The target is a bacterial peptidase M28 domain-containing protein.

Target sequence: MVKMPGKSHRGPLPPLTPEEKRLSERLREHVLVLAGQIGERNLVNYHGLQDAAQYVGDRLRESGLKVNEQSVLIEGRTVVNLEGVLEGKAAPDEIVIIGAHYDSAPGTPGANDNATGVAALLELARAFAKAQPERTLRFVAFTNEEPPHFQGDTMGSMIYARRCRERGEKIVAMLSLETMGCYSDQRGSQHYPAPLDRFYPDTGNFIAFVGNVQSRELVRRAIGTFRKSTRFPSEGVAAPETLTGIGWSDQWSFWQVGYPGIMITDTAPFRYPHYHQPSDTPEKVDYDKLSRVVTGLDHVVTELVRK

Starting binder sequence: MKKYTEKQKKALERVMYYFLERSKNLEELNRKADSFAEKSEKFIGKEYADLFREVQKEILKELQ

This is the structural model for those sequences.
Amino acid sequence: MVKMPGKSHRGPLPPLTPEEKRLSERLREHVLVLAGQIGERNLVNYHGLQDAAQYVGDRLRESGLKVNEQSVLIEGRTVVNLEGVLEGKAAPDEIVIIGAHYDSAPGTPGANDNATGVAALLELARAFAKAQPERTLRFVAFTNEEPPHFQGDTMGSMIYARRCRERGEKIVAMLSLETMGCYSDQRGSQHYPAPLDRFYPDTGNFIAFVGNVQSRELVRRAIGTFRKSTRFPSEGVAAPETLTGIGWSDQWSFWQVGYPGIMITDTAPFRYPHYHQPSDTPEKVDYDKLSRVVTGLDHVVTELVRK
Amino acid sequence: MKKYTEKQKKALERVMYYFLERSKNLEELNRKADSFAEKSEKFIGKEYADLFREVQKEILKELQ
């Protein structure tokens, strides 16, 4: 459950590379558009949701990916899941999904939750657009993750995952990018649902790899690859989905239809004071540390798309 | 309560009016509102859900 391969990075972070500095600025630009210019984006603030969908779709197309839309009518309003596809070279029928929800909780601009996840998604899509993966790689932006849709039939990722199952698709890994911008070196900055507090640091300076019990090997493979390639603190858990927080993103939808999935998160509900608050604004995000994490996730995705 | 702005209260009023517009009767409205409040408490927090319950009460009073 809590024992993971490799060791978390300890000590000072290395200097940012020129590539990480440029990545940090591009990540910031995405978050400023989604959470600054657009702001609240959900089924009730529908123009914001439509503008965000347009922005994300345009960025995926500009990367050179084939973009598909899954449109659904929910209570009289059309919402869309957006899918950028990079077909696999050797095993195209084996699919790796990288996903992030682009809606925000009512009354929030949703910078960390979840413009940071969308920004990471878009930059990974950009980085992989000219790659030749062995497995098919999909970059999926999900609508309607937040209440009242959360863990229900109108959740965007639930609609998407059910379609994958109905089509008999072989999803070998799903990564949900969820709140990735909050880090602190202060003791006492990190909290946990019991009993996890006994096994993990009280300093919220790490990125977490979170799965259900059935996704344990995916958690271990992802964090193991991250630790080998990345000098950034990391922790991992594979726990029952009923444990508080474990199923609190779009990977939960994939579990419901029998697919392995993990959440990659700063653990915002247990770390981020602005979680689901009107103050979840772009200046709260640590873009430099987000760029380090995204750089490490490039290696994780590279590993997962190998046969 | 003091953690939430007037902006947040107005946003939750929009949620309640959205449910009102899409409900055939008071039973359906309350079911949608209660579901939102319960999920909000579980996945966001008690203070957010309490603010919504305040909004719910105010709007239901206006419908009488």
């Amino acid at each position: 459950m809590v024992k993971m391969p490799g060791k978390s990075h300890r000590g000072p972070l290395p200097p940012l590379t020129p590539e990480e500095k440029r990545l940090s600025e591009r990540l910031r630009e995405h978050v400023l558009v989604l959470a600054g210019q657009i702001g609240e984006r959900n089924l009730v603030n529908y123009h914001g949701l439509q503008d965000a969908a347009q922005y994300v779709g345009d960025r995926l197309r500009e990367s050179g990916l084939k973009v598909n839309e899954q449109s659904v009518l929910i209570e009289g309003r059309t919402v869309v899941n957006l899918e950028g596809v990079l077909e696999g070279k050797a095993a195209p029928d084996e699919i790796v999904i990288i996903g992030a929800h682009y809606d925000s909780a009512p009354g929030t601009p949703g910078a960390n939750d979840n413009a940071t996840g969308v920004a990471a998604l878009l930059e990974l899509a950009r980085a992989f657009a000219k790659a030749q993966p062995e497995r098919t790689l999909r970059f999926v932006a999900f609508t309607n993750e937040e209440p009242p849709h959360f863990q229900g039939d109108t959740m965007g990722s639930m609609i998407y995952a059910r379609r994958c199952r109905e089509r008999g698709e072989k999803i070998v890994a799903m990564l949900s990018l969820e709140t990735m911008g909050c880090y602190s070196d202060q003791r006492g900055s990190q909290h946990y649902p019991a009993p996890l507090d006994r096994f993990y640091p009280d300093t919220g300076n790490f990125i977490a790899f979170v799965g259900n019990v059935q996704s344990r090997e995916l958690v271990r493979r992802a964090i193991g690859t991250f630790r080998k390639s990345t000098r950034f603190p990391s922790e991992g858990v594979a726990a029952p989905e009923t444990l508080t927080g474990i199923g609190w993103s779009d990977q939960w939808s994939f579990w419901q239809v029998g697919y392995p999935g993990i959440m990659i998160t700063d653990t915002a509900p247990f770390r981020y004071p602005h979680y689901h608050q009107p103050s979840d604004t772009p200046e709260k995000v640590d873009y430099d540390k987000l760029s380090r994490v995204v750089t490490g996730l490039d290696h994780v995705v590279t590993e997962l798309v190998r046969k | 309560m003091k953690k939430y702005t007037e902006k947040q209260k107005k946003a939750l009023e929009r949620v309640m009016y959205y449910f009102l517009e899409r409900s055939k009767n008071l039973e359906e409205l309350n079911r949608k509102a209660d579901s939102f409040a319960e999920k909000s408490e579980k996945f966001i927090g008690k203070e957010y859900a309490d603010l919504f319950r305040e909004v719910q009460k105010e709007i239901l009073k206006e419908l009488q």

Every structure and outcome here is a computer model's prediction about the interface, and none is a laboratory measurement.

## Round 1: Position 40

We begin with S to F at position 40 of the binder, and predicted binding deteriorates sharply. The serine, in the second helix, only grazes the target's P147. With phenylalanine there, the model cannot place the binder with any confidence. A light contact can look like room to grow, but this site is probably too tight for a large, rigid ring. The starting design remains our baseline.

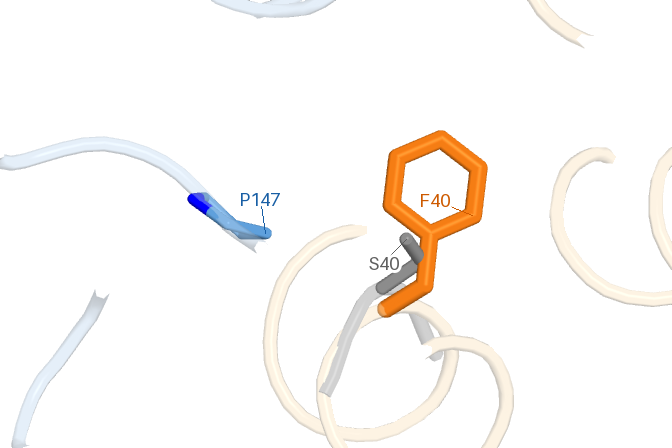
S to F at binder position 40, near the target's P147, with the old side chain in gray, the new one in orange and target residues in blue. Here and below, any dashes link polar atoms that lie close in one sampled model; the text follows the consensus of the predictions, so the two can differ.

## Round 2: Positions 8 and 36

Where Q to N at position 8 and F to K at position 36 are made together, the binder's predicted affinity falls a long way. In the baseline, Q8 in the first helix hydrogen-bonds to the backbone of the target's P106 and rests against its G107 and P278. The binder's F36, in the second helix, lies against the target's P106, P147 and P148.

The double mutant has no reliable pose. Asparagine shortens the reach of one side chain, and lysine brings a charge to a nonpolar patch of prolines. Either could hurt, and we cannot separate them here. We keep neither.

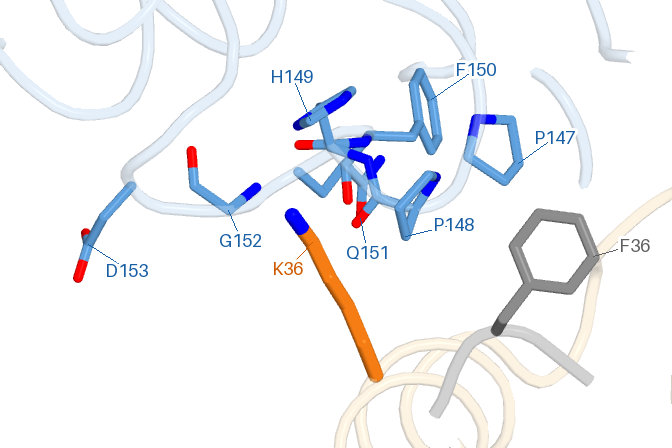
F to K at binder position 36, with the variant laid onto the earlier design's pose and the target's P147 through D153 drawn.

## Round 3: Position 4

With Y to F at position 4, the binder is predicted to hold the target far more loosely. Y4 sits in the loop at the start of the binder, where it hydrogen-bonds to the target's Q277 and leans on Q277 and P278. Phenylalanine keeps the ring and removes only the hydroxyl, yet the model no longer settles on a binding mode. That suggests the hydroxyl helps fasten this end of the binder, and Y4 stays.

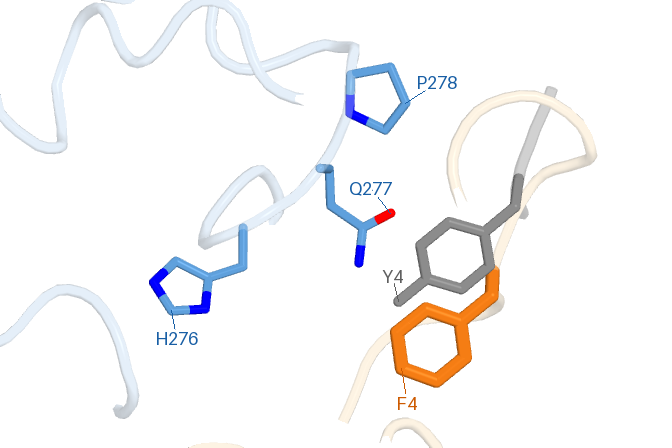
Y to F at binder position 4, beside the target's H276, Q277 and P278.

## Round 4: Position 8

Once Q to M at position 8 is made, the modelled interaction with the target is greatly strengthened. Notice that we give up the hydrogen bond to the backbone of the target's P106, while keeping the contact with its G107 and P278. Methionine has about the reach of glutamine but is nonpolar, so it plausibly suits a glycine and proline surface better.

Elsewhere, the binder's Y18 gains a hydrogen bond to the target's E75, and the binder's K39 settles against the target's P148, so some of the benefit may come from a shift in seating. This design becomes the baseline.

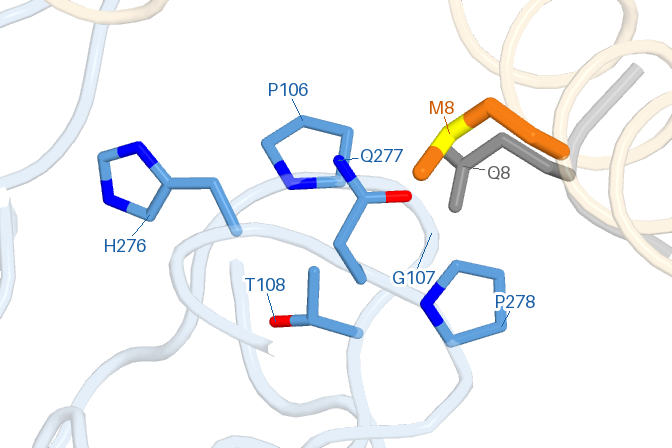
Q to M at binder position 8, among the target's P106, G107, T108, H276, Q277 and P278.

## Round 5: Position 11

Carrying A to Y at position 11, the binder is expected to bind far worse than the baseline. A11, in the first helix, just brushes the target's E40 and G107, and the tyrosine version cannot be placed reliably. As at position 40, a small residue close to the target seems to leave no room for an aromatic ring. We keep the alanine.

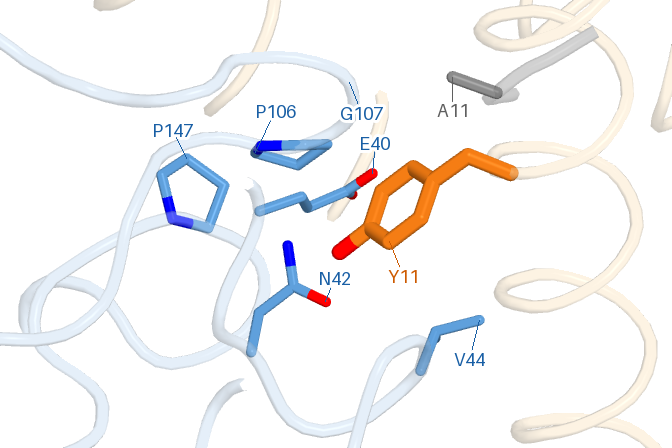
A to Y at binder position 11, with the target's E40, N42, V44, P106, G107 and P147.

## Round 6: Position 36

When F to L at position 36 is introduced into the baseline, predicted binding declines steeply. Leucine still touches the target's P147 and P148, but loses the contact with P106. Other contacts shift too. The binder's Y4 loses its hydrogen bond to the target's Q277, and the binder's K39 no longer rests on P148. Meanwhile the binder's F19 moves against P148, and its Y18 packs against the target's E75, hydrogen-bonding now to that residue's backbone.

So being hydrophobic appears not to be enough here. A broad aromatic face probably spans these prolines in a way that leucine, or the earlier lysine, cannot. F36 stays.

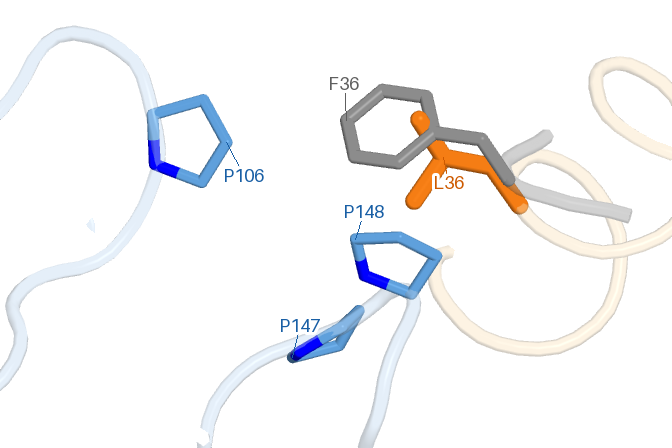
F to L at binder position 36, next to the target's P106, P147 and P148.

## Round 7: Position 35

After S to L at position 35, predicted binding of the target improves. Neither residue makes a lasting contact with the target from this spot in the second helix, and the binder's K39 actually loses its hydrogen bond to the backbone of the target's P148. The contacts therefore don't explain the gain. Leucine favors a helix more than serine does, so it may steady the binder itself. We carry L35 forward alongside M8.

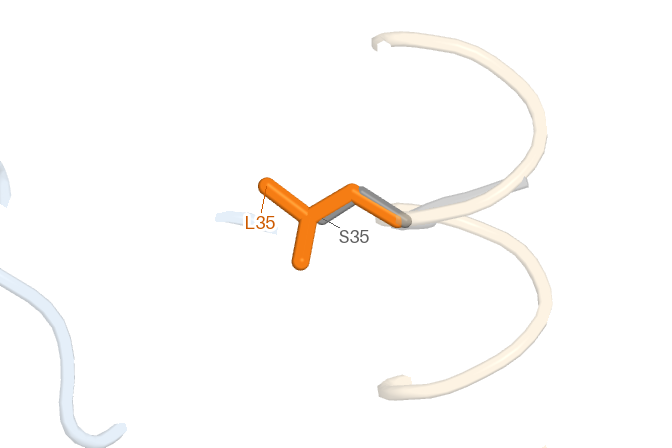
S to L at binder position 35, with no target residue close enough to be drawn.

## Round 8: Position 10

Where K to E at position 10 is made, the binder's computed affinity is roughly preserved. This reverses a charge in the first helix, but neither side chain engages the target consistently, which is probably why it matters so little. The baseline keeps its lysine.

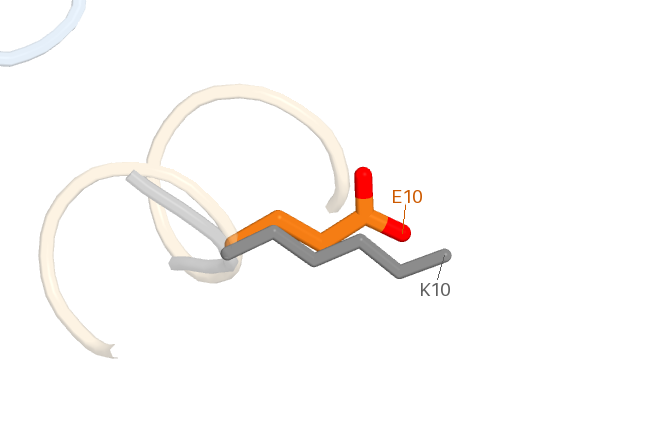
K to E at binder position 10, with no target residue near enough to appear.

## Round 9: Position 48

With Y to D at position 48, the binder is predicted to bind much more loosely. Y48 reaches from the third helix to hydrogen-bond with the backbone of the target's P106. Aspartate is far shorter and negatively charged, a poor partner for a backbone carbonyl, and the model finds no dependable placement for this variant. We drop it.

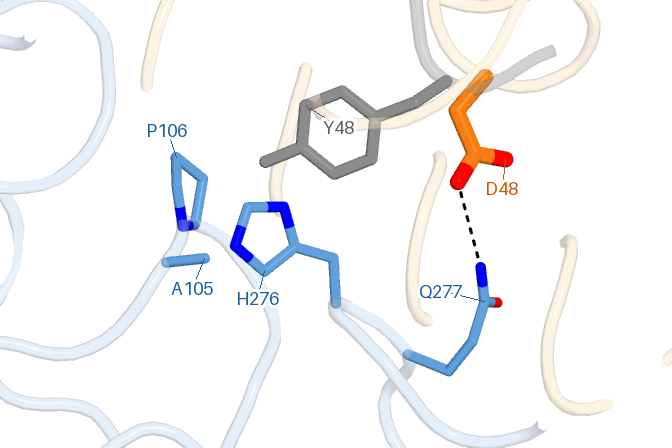
Y to D at binder position 48, near the target's A105, P106, H276 and Q277.

## Round 10: Position 48

Once Y to M at position 48 is made, the predicted interaction is badly undermined. This time we have a pose to look at: the methionine makes only glancing contact with the target's H276, and the hydrogen bond to P106 is gone. Methionine is long and uncharged, so aspartate's charge is unlikely to be the whole story. Both replacements lack the ring and the hydroxyl it positions. Y48 stays.

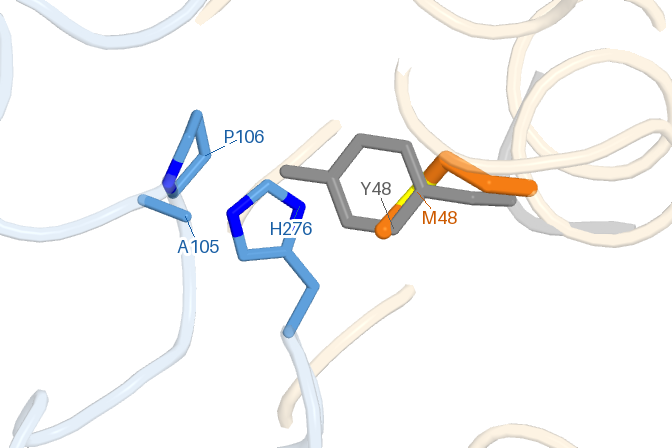
Y to M at binder position 48, near the target's A105, P106 and H276.

## Round 11: Positions 1 and 48

Carrying M to G at position 1 and Y to A at position 48, the binder is expected to bind much worse than the baseline. M1, at the tip of the binder's opening loop, has no persistent contact with the target, whereas alanine removes Y48's link to the target's P106. No trustworthy pose emerges. The earlier rounds make position 48 the likelier cause, although this pair does not isolate it. The baseline is unchanged.

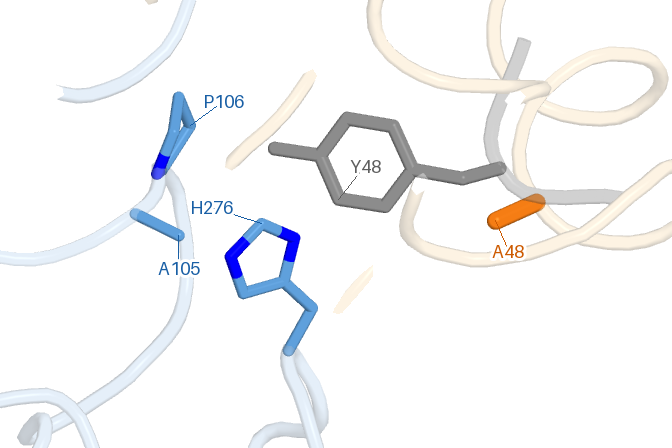
Y to A at binder position 48, with the target's A105, P106 and H276.

## Round 12: Positions 4 and 43

When Y to L at position 4 and F to T at position 43 are introduced, modelled binding declines heavily. L4 still meets the target's P278, but loses both the hydrogen bond and the packing with Q277. In the second helix, F43 had covered the target's F150, Q151 and W248. Of those, the smaller threonine keeps only F150, and it adds a backbone hydrogen bond to the target's Y275.

Both sites lose contact surface, so we cannot divide the blame, though the result agrees with the earlier cost of removing Y4's hydroxyl. Neither mutation is kept.

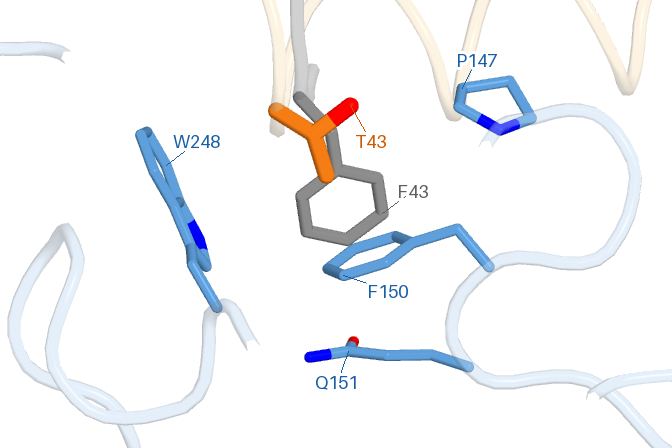
F to T at binder position 43, among the target's P147, F150, Q151 and W248.

## Round 13: Position 18

After Y to I at position 18, predicted binding deteriorates markedly. From the first helix, Y18 lies across the target's L43, V44 and R77, while isoleucine reaches only V44. The binder's K39 also loses contact with the target's P147. The binder's R22 is no longer close to the target's R77, but any relief of that like-charge pairing evidently fails to compensate. A short, branched side chain seems unable to cover this patch, and we reject it.

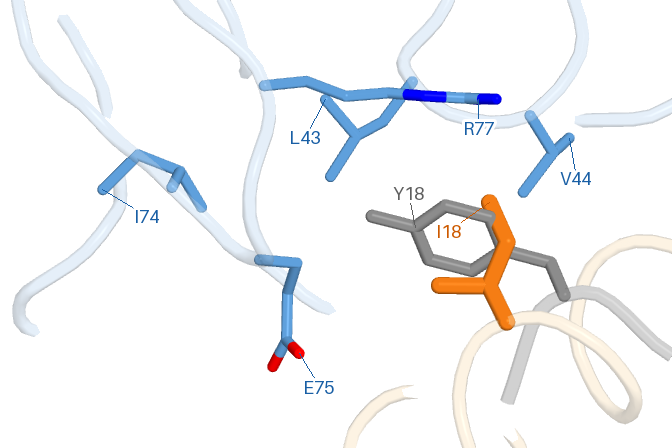
Y to I at binder position 18, facing the target's L43, V44, I74, E75 and R77.

## Round 14: Positions 44 and 48

Where I to N at position 44 and Y to F at position 48 are combined, expected affinity drops severely. I44, in the binder's second helix, nestles against the target's P147 and H276, and asparagine puts a polar amide in that hydrophobic role. F48 keeps the ring but has no hydroxyl to offer the backbone of the target's P106. The model gives no convincing pose, and either change could be responsible, so we have not shown that the hydroxyl alone is decisive. We keep I44 and Y48.

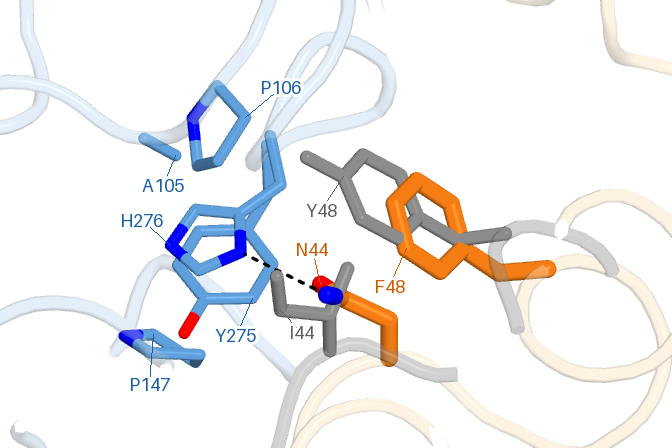
I to N at binder position 44 and Y to F at position 48, with the target's A105, P106, P147, Y275 and H276.

## Round 15: Positions 18 and 19

With Y to F at position 18 and F to Y at position 19, the binder is predicted to bind the target more tightly. F18 keeps the contacts with the target's L43, V44 and R77, and extends them to E75. Its neighbor in the first helix goes from having no stable contact as F19 to lightly touching the target's P148 as Y19. The binder's K32 also gains packing against the target's E75.

Set beside the isoleucine result, this suggests that position 18 needs the ring and can do without the hydroxyl. We cannot credit either mutation alone, and we carry both forward.

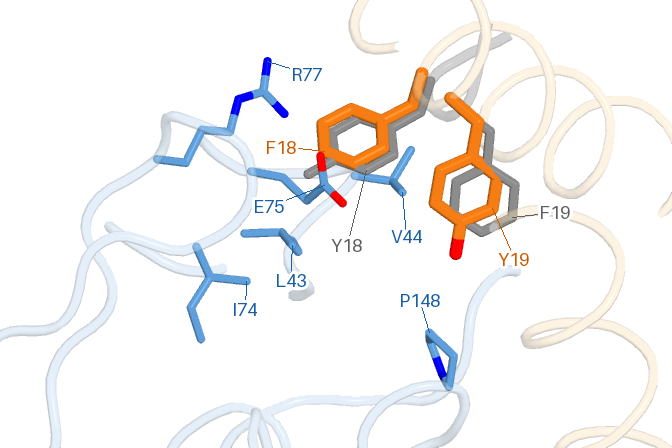
Y to F at binder position 18 and F to Y at position 19, with the target's L43, V44, I74, E75, R77 and P148.

## What this target asks for

The best design overall combines Q to M at position 8, Y to F at 18, F to Y at 19 and S to L at 35. It is predicted to bind far better than the starting design, with a confidently modelled interface.

Final binder sequence: MKKYTEKMKKALERVMYFYLERSKNLEELNRKADLFAEKSEKFIGKEYADLFREVQKEILKELQ

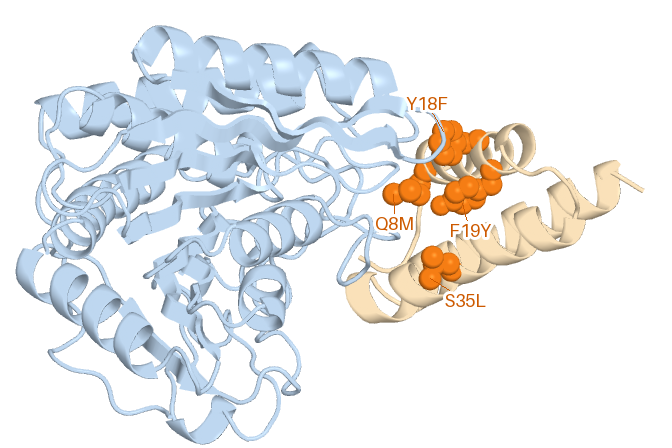
The whole final complex, with the target in pale blue, the binder in pale orange and the side chains that differ from the start as orange spheres.

The site is made mostly of target loops, rich in proline, and the predictions favor covering them with aromatic and other nonpolar side chains. The binder's F36 spans the target's P106, P147 and P148, its F18 covers L43, V44, E75 and R77, and its M8 lies against G107 and P278. The binder's F43 meets the target's F150, Q151 and W248, and its I44 meets P147 and H276, although those two were only changed alongside other positions.

The predictions also favor tyrosine at binder positions 4 and 48, hydrogen-bonding to the target's Q277 and P106 backbone respectively. Other contacts persist but were never tested. The binder's R14 and K32 form salt bridges with the target's E40 and E75, its R22 and K39 hydrogen-bond to the target's backbone, and its V15 rests on P106. Away from the target, leucine is favored over serine at binder position 35.

What the predictions tell us to avoid is putting large rings at the close-fitting binder positions 11 and 40, trading the rings at 18 and 36 for smaller aliphatic side chains, or giving up the tyrosines at 4 and 48.